Editing a nanobody against a sigma-70 region 4 domain protein

The target was an RNA polymerase sigma-70 region 4 domain-containing protein from unclassified Caudoviricetes.

Target sequence: MTSQEKKQYLSQYLYICDEIEDLLHDLEEWYTIAGKVTASYSGTPGGGSSDKLNSVVAKILEIKDSCAERLERMEGLKHSIEQAVASVDEIELKRILRRRYIRGWNFQQIADSLNYSYRQVTRLHGIALRKVDENLLI

Starting nanobody, numbered sequentially along the chain: EVQLVESGGGLVQAGGSLGLSCSASGLTSRILAMGWYRQAPGKQREFVARIYVIGVTYYADTVKGRFTISRDNAKNTVYLQMNSLKPEDTAVYYCSSETLSNEEYWGQGTLVTVSS

Computed backbone of the complex, before any changes:
Amino acid sequence: MTSQEKKQYLSQYLYICDEIEDLLHDLEEWYTIAGKVTASYSGTPGGGSSDKLNSVVAKILEIKDSCAERLERMEGLKHSIEQAVASVDEIELKRILRRRYIRGWNFQQIADSLNYSYRQVTRLHGIALRKVDENLLI
Amino acid sequence: EVQLVESGGGLVQAGGSLGLSCSASGLTSRILAMGWYRQAPGKQREFVARIYVIGVTYYADTVKGRFTISRDNAKNTVYLQMNSLKPEDTAVYYCSSETLSNEEYWGQGTLVTVSS
């Protein structure tokens, strides 16, 4: 694998975390909608209210199913990425990879935390990617 | 400040059962998951169980079918019901919390001893 291909693989965990966050936000909004529909339904019976409630429930279940799928993928990716980071022997390179691909810090945050320059972090990051065992990225 | 407090540890005979609980307090908004890890003497800390905010659960293979994780949706409290305990389950059990920002918080641990 090229370093760019390794970078893209390692970034999948953070991408899935972002997707899960968006899904949880959507779910919260739909629970609010469901609460409003339920209050309206109990006060004014009618076929339209029943259809709306069924539609809202169906949407909530759809979002929960999507979230569960991504959580399963996230668990697998986290495990794979943690093993790949552990394969790099040099402690400083491990620290950069973990902060970047597990904690989700940008290079400036990593630089500040390690008391390195931005350029030093990007250079060490490039070295770290070359040392990642690609056989652990499956 | 987030604080995780475990309780329920103790001494139990092999084949017995024990329930652990963990309460989170402080800035606990945006919790993604809560879970349990354990560390036996001379060993590395290992994953036991995790429950996500939507109710999805994961278990280590070594505890599947014997341990059950659950949460109280209203209280940021997680429970671990441990049944059919074995001497190899003896460890310090740590509560953990993971946020959507991939921040991890840990409790101080509670000792579980399973005698043969």

All structures and binding effects here were computed rather than measured, and experiments might show otherwise.

The first trial changed the binder's Leu32 to Ala and Val56 to Thr, after which the predicted affinity was lower. Leu32, in CDR1, had rested against target Met74, and Val56, in CDR2, against target Ala68 and Leu71. The variant could not be placed reliably on the target. Shortening one side chain and making the other polar probably weakened the hydrophobic contact, although the two effects could not be separated.

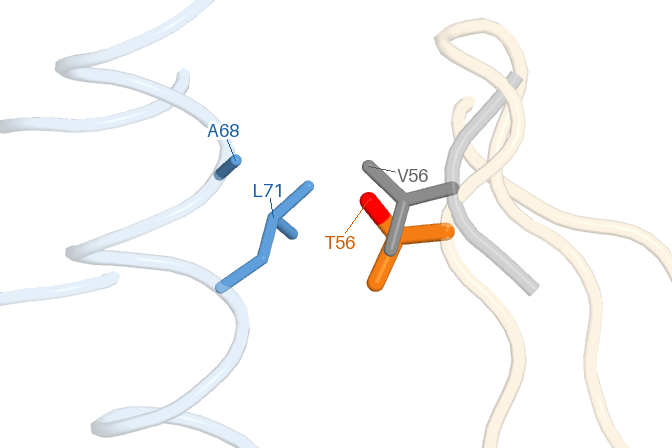
Val56 to Thr near target Ala68 and Leu71, with the old side chain gray, the new one orange and target residues blue. Here and below, any dashes link polar atoms that lie close in one sampled model; the text follows the consensus of the predictions, so the two can differ.

Introducing Val56 to Leu and Glu104 to Leu left the predicted affinity about the same. Leu56 only grazed target Ala68, and Leu104, in CDR3, gave up a salt bridge to target Lys78 without finding another partner. Neither original contact seemed indispensable. The starting nanobody remained the best design so far.

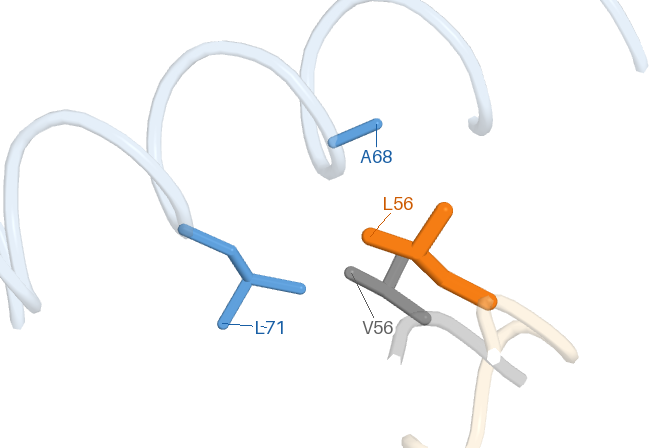
Val56 to Leu, with target Ala68 and Leu71.

The modelled grip loosened with Tyr52 to Lys and Asn102 to Met. Tyr52, in CDR2, had lain against target Leu71, Met74 and Glu75 and hydrogen-bonded to Glu75, while Asn102, in CDR3, had hydrogen-bonded to target Tyr13. No dependable binding position emerged. Lysine could in principle pair with Glu75, but it lacks a broad ring to cover the neighboring nonpolar surface, which may explain the loss.

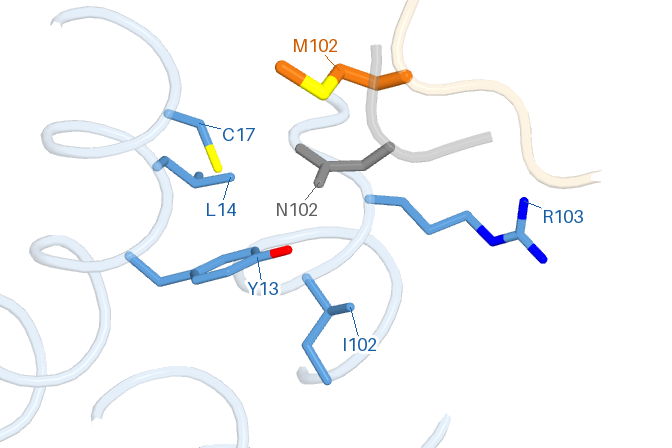
Asn102 to Met, laid onto the earlier design's pose, with target Tyr13, Leu14, Cys17, Ile102 and Arg103.

After Tyr58 to Phe, the predicted affinity was higher. Removing the hydroxyl from this CDR2 residue cost a hydrogen bond to the backbone of target Glu72, but the ring now lay against both Glu72 and Glu75. Glutamate has a nonpolar stem, and covering such stems without having to strip water from a hydroxyl may have outweighed the lost bond. This variant became the best design so far.

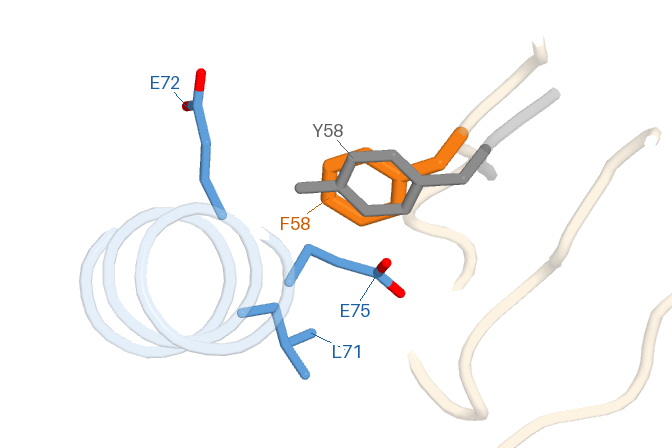
Tyr58 to Phe, with target Leu71, Glu72 and Glu75.

Introducing Val53 to Thr into CDR2 left the computed affinity essentially unchanged. Valine had sat against target Leu24, which the similarly shaped but more polar threonine only brushed. Elsewhere, binder Asn102 gained a hydrogen bond to target Tyr13, and binder Arg30 lost a salt bridge to target Glu28. These small shifts may have balanced, and Val53 was retained.

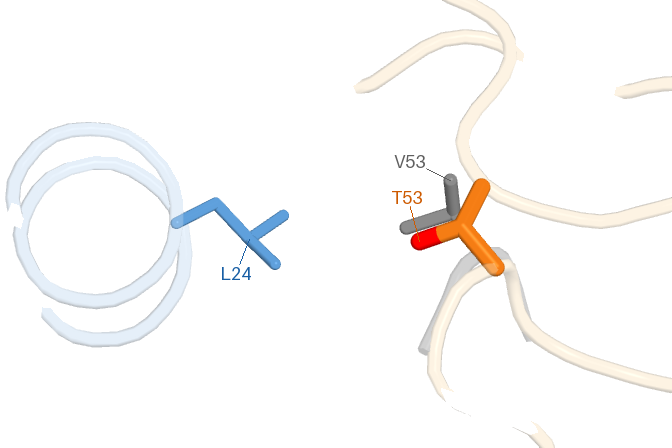
Val53 to Thr, with target Leu24.

With Arg30 to Tyr and Ile54 to Tyr, the predicted grip loosened greatly. Arg30, in CDR1, had paired with target Glu28, and Ile54, in CDR2, had nestled against target Cys67 and Leu71. The variant had no reliable placement. Because the previous trial had lost the same salt bridge at little cost, crowding by a ring at position 54 was a plausible, though unproven, cause.

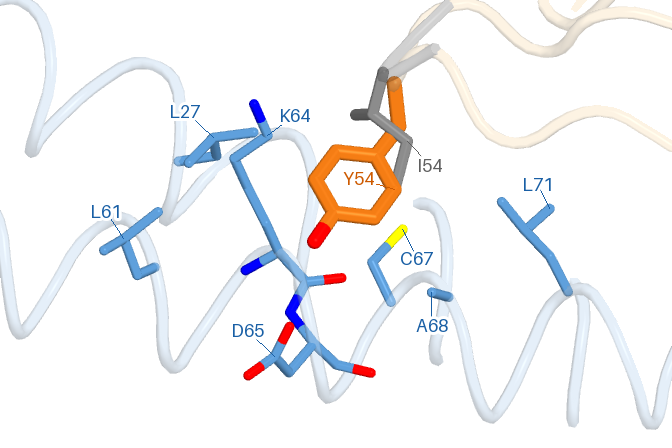
Ile54 to Tyr, laid onto the earlier design's pose, with target Leu27, Lys64, Cys67, Ala68 and Leu71.

After Ile54 to Val, the predicted affinity was lower. Valine, shorter by one carbon, kept the contact with target Cys67 but no longer reached Leu71. This single edit suggested that the site needed enough hydrophobic bulk to fill it, so Ile54 stayed.

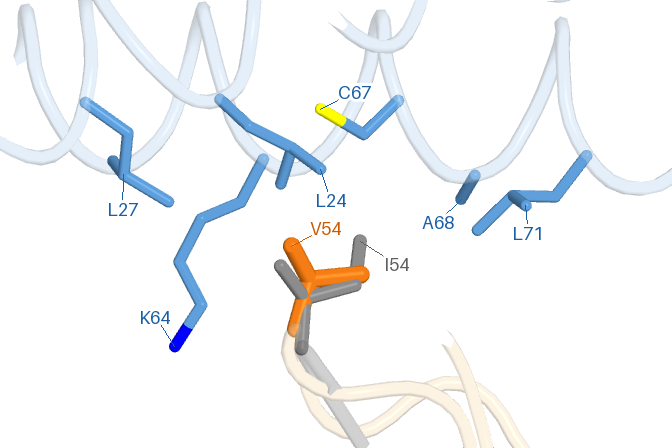
Ile54 to Val, with target Cys67, Leu71 and their neighbors.

Introducing Thr28 to Ile and Ile54 to Leu left the modelled affinity about the same. Binder position 28, in CDR1, made no lasting contact with either side chain. Leu54 kept target Cys67 and exchanged Leu71 for Lys64. Binder Leu32 gained contact with target Met74, and Asn102 with target Tyr13 and Ile102, while the salt bridge from Arg30 disappeared. Leucine, the same size as isoleucine, appeared to be tolerated, but neither edit was kept from this trial.

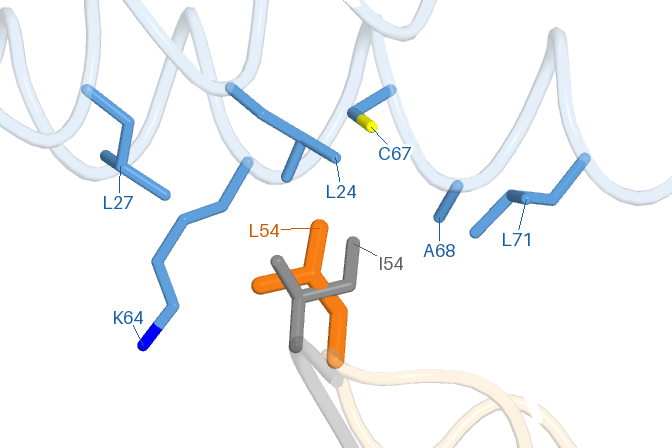
Ile54 to Leu, with target Lys64, Cys67, Leu71 and their neighbors.

The predicted grip of the Ile54 to Trp variant loosened sharply. The contacts with target Cys67 and Leu71 gave way to a complex that could not be modelled with confidence. Tryptophan is hydrophobic, but its rigid double ring was probably too large for the site. Together with the valine and leucine results, this pointed to a narrow range of acceptable sizes.

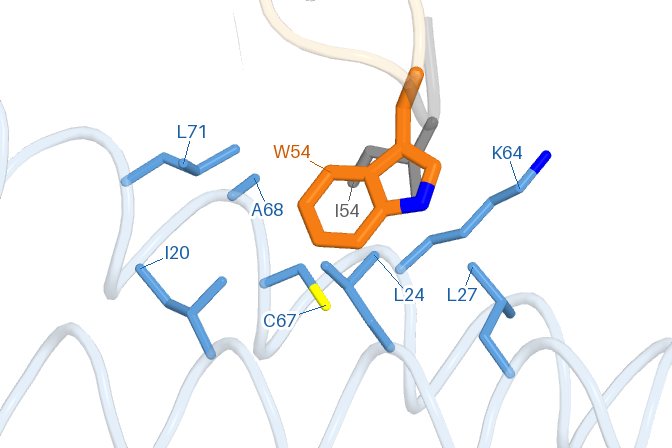
Ile54 to Trp, with target Leu24, Leu27, Cys67, Leu71 and their neighbors.

After Arg50 to Tyr and Tyr52 to Trp, both in CDR2, the computed affinity was far lower. Arg50 had formed a salt bridge with target Glu75, and Tyr52 had hydrogen-bonded to that same residue while covering Leu71 and Met74. No trustworthy arrangement was found. The edits removed both the positive charge and the hydroxyl serving Glu75 and added bulk, so several causes were possible.

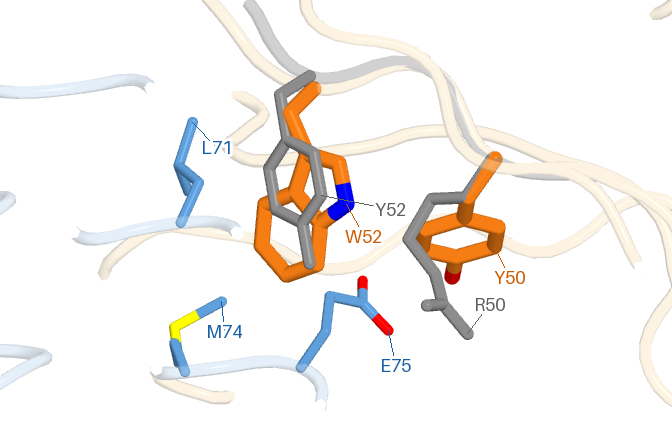
Arg50 to Tyr and Tyr52 to Trp, laid onto the earlier design's pose, with target Leu71, Met74 and Glu75.

Introducing Leu100 to Phe and Asn102 to Gln into CDR3 increased the predicted affinity. In the best design so far, Leu100 had only skimmed target Leu24, and Asn102 target Ile102 and Arg103. Phe100 spread across Ile20, Glu21 and Leu24 on a target helix, while Gln102 settled against Leu14, Ile102 and Arg103. Binder Leu32 also gained contact with target Met74. Both larger side chains seemed to fill spare space, and the two edits were carried forward together.

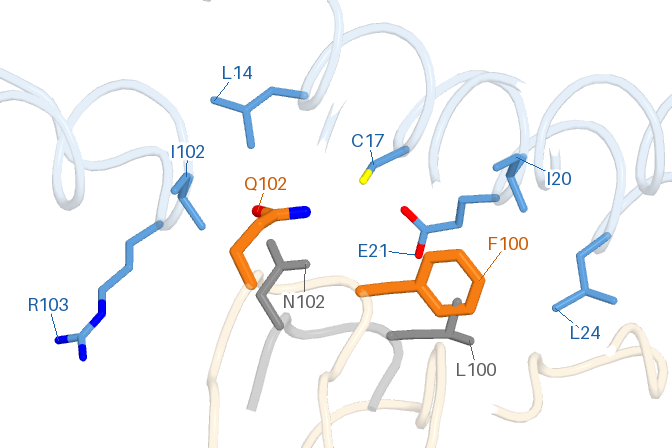
Leu100 to Phe and Asn102 to Gln, with target Leu14, Ile20, Glu21, Leu24, Ile102 and Arg103.

The modelled grip loosened greatly with Tyr52 to Asn and Phe58 to Gly. Asn52 lost the hydrogen bond to target Glu75 and hardly reached Leu71, and Gly58 left Glu72 and Glu75 uncovered. Binder Arg50 and Val56 lost their contacts too, suggesting that the rings had supported this whole part of the interface. New links from binder Arg30 to target Glu21 and from Gln102 to target Tyr13 did not compensate.

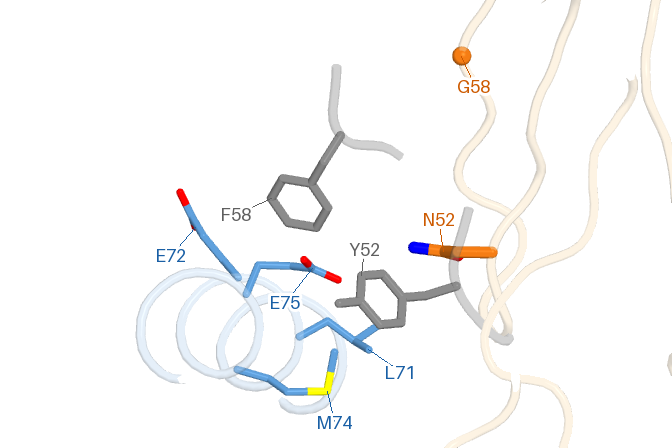
Tyr52 to Asn and Phe58 to Gly, with target Leu71, Glu72, Met74 and Glu75.

After Ile54 to Leu and Gln102 to Leu, the predicted affinity was higher. Position 54 kept target Cys67 and traded Ala68 and Leu71 for Leu24 and Leu27, thereby touching two helices. Position 102 kept target Arg103 and traded Leu14 and Ile102 for Cys17. Binder Phe47, in the framework, reached target His79, Arg50 reached Lys78, and Phe58 reached Leu71, although Tyr52 and Val56 drew away from Met74 and Ala68. Better hydrophobic fit was a likely explanation, but Leu54 had brought no gain in its earlier pairing, and neither edit could be credited alone. Both entered the best design so far.

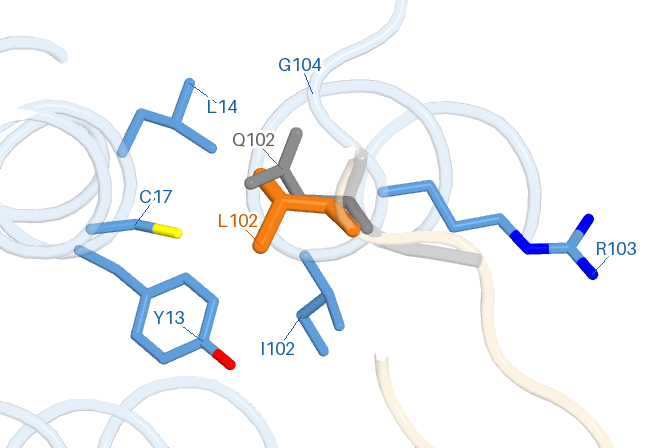
Gln102 to Leu, with target Leu14, Cys17, Ile102, Arg103 and their neighbors.

Introducing Ser101 to His into CDR3 left the expected affinity about the same. Both side chains made only glancing contact with target Arg103, though binder Leu102 gained contact with target Tyr13. Position 101 apparently contributed little to the interface, and serine was retained.

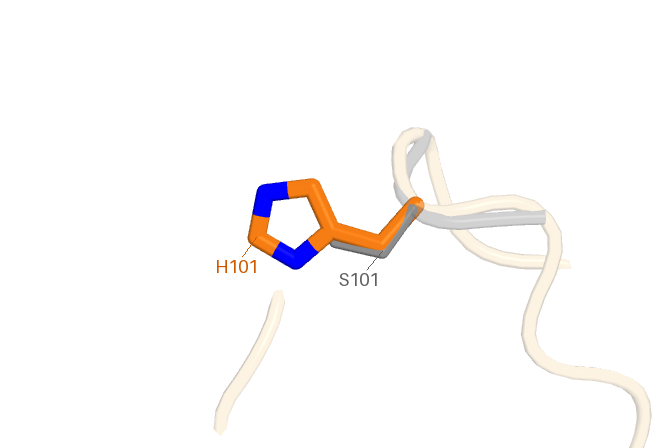
Ser101 to His, with no target residue close enough to be drawn.

The predicted grip of the Leu32 to Phe variant loosened markedly. The ring added target Ile20 and Leu71 to the existing contact with Met74, and binder Tyr52 and Val56 regained Met74 and Ala68. However, binder Phe100 lost target Ile20, Phe47 lost His79, and Glu104 lost its salt bridge to Lys78. The ring may have wedged into space that its neighbors needed, improving its own contacts at the expense of the overall fit.

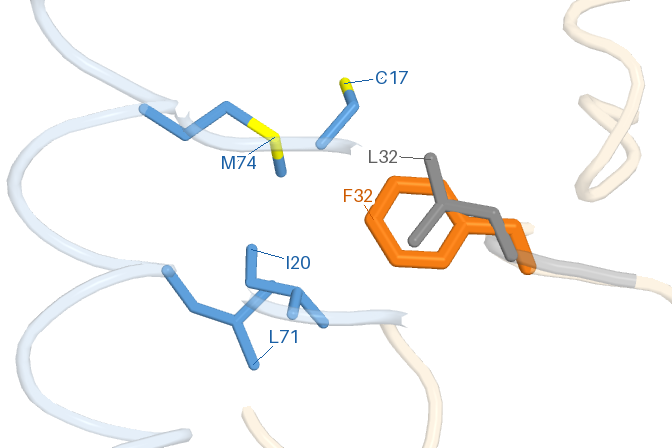
Leu32 to Phe, with target Cys17, Ile20, Leu71 and Met74.

After Phe100 to Gln and Leu102 to Ile, the computed affinity was far lower. Gln100 lost target Ile20 and only brushed Glu21 and Leu24, while Ile102 in the binder kept target Arg103 but lost Cys17. Binder Arg50 also left target Lys78, though Tyr52 and Val56 recovered Met74 and Ala68. A polar chain probably covered this largely nonpolar patch poorly, and isoleucine's earlier branch may have shortened its reach. Neither edit was kept.

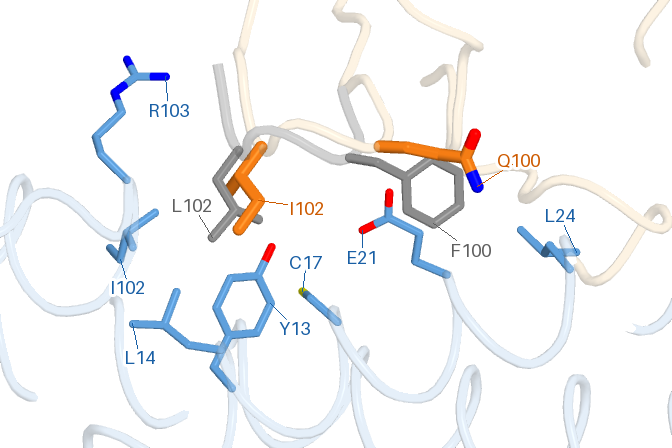
Phe100 to Gln and Leu102 to Ile, with target Cys17, Glu21, Leu24, Arg103 and their neighbors.

The best design overall carried Ile54 to Leu, Tyr58 to Phe, Leu100 to Phe and Asn102 to Leu. It was predicted to bind far better than the starting nanobody, with a confidently modelled interface.

Final sequence: EVQLVESGGGLVQAGGSLGLSCSASGLTSRILAMGWYRQAPGKQREFVARIYVLGVTFYADTVKGRFTISRDNAKNTVYLQMNSLKPEDTAVYYCSSETFSLEEYWGQGTLVTVSS

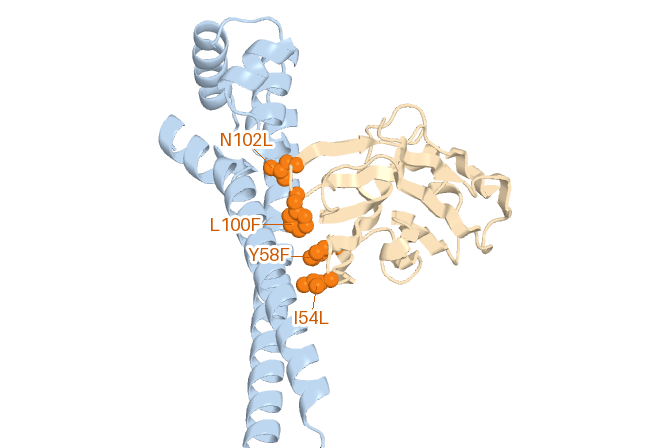
The final complex, with the target pale blue, the binder pale orange and the side chains that differ from the start as orange spheres.

For this target, the predictions favored closely sized hydrophobic side chains across its helices. These were leucine at binder position 32 against target Met74, leucine at 54 against Leu24, Leu27 and Cys67, phenylalanine at 58 against Leu71, Glu72 and Glu75, phenylalanine at 100 against Ile20, Glu21 and Leu24, and leucine at 102 against Cys17 and Arg103. They also favored keeping binder Arg50 and Tyr52 as polar partners for target Glu75. The evidence for positions 50, 52, 100 and 102 came only from paired edits. Binder Glu98 and Glu104 supplied salt bridges to target Lys78, although Glu98 was never varied and Glu104 seemed replaceable. Positions 28, 53 and 101 tolerated the edits tried.

The predictions argued against large rings at positions 32 and 54, against shrinking position 54, and against giving up the rings at 52, 58 and 100 for small or polar residues. Throughout, they favored side chains that filled the available space without displacing their neighbors.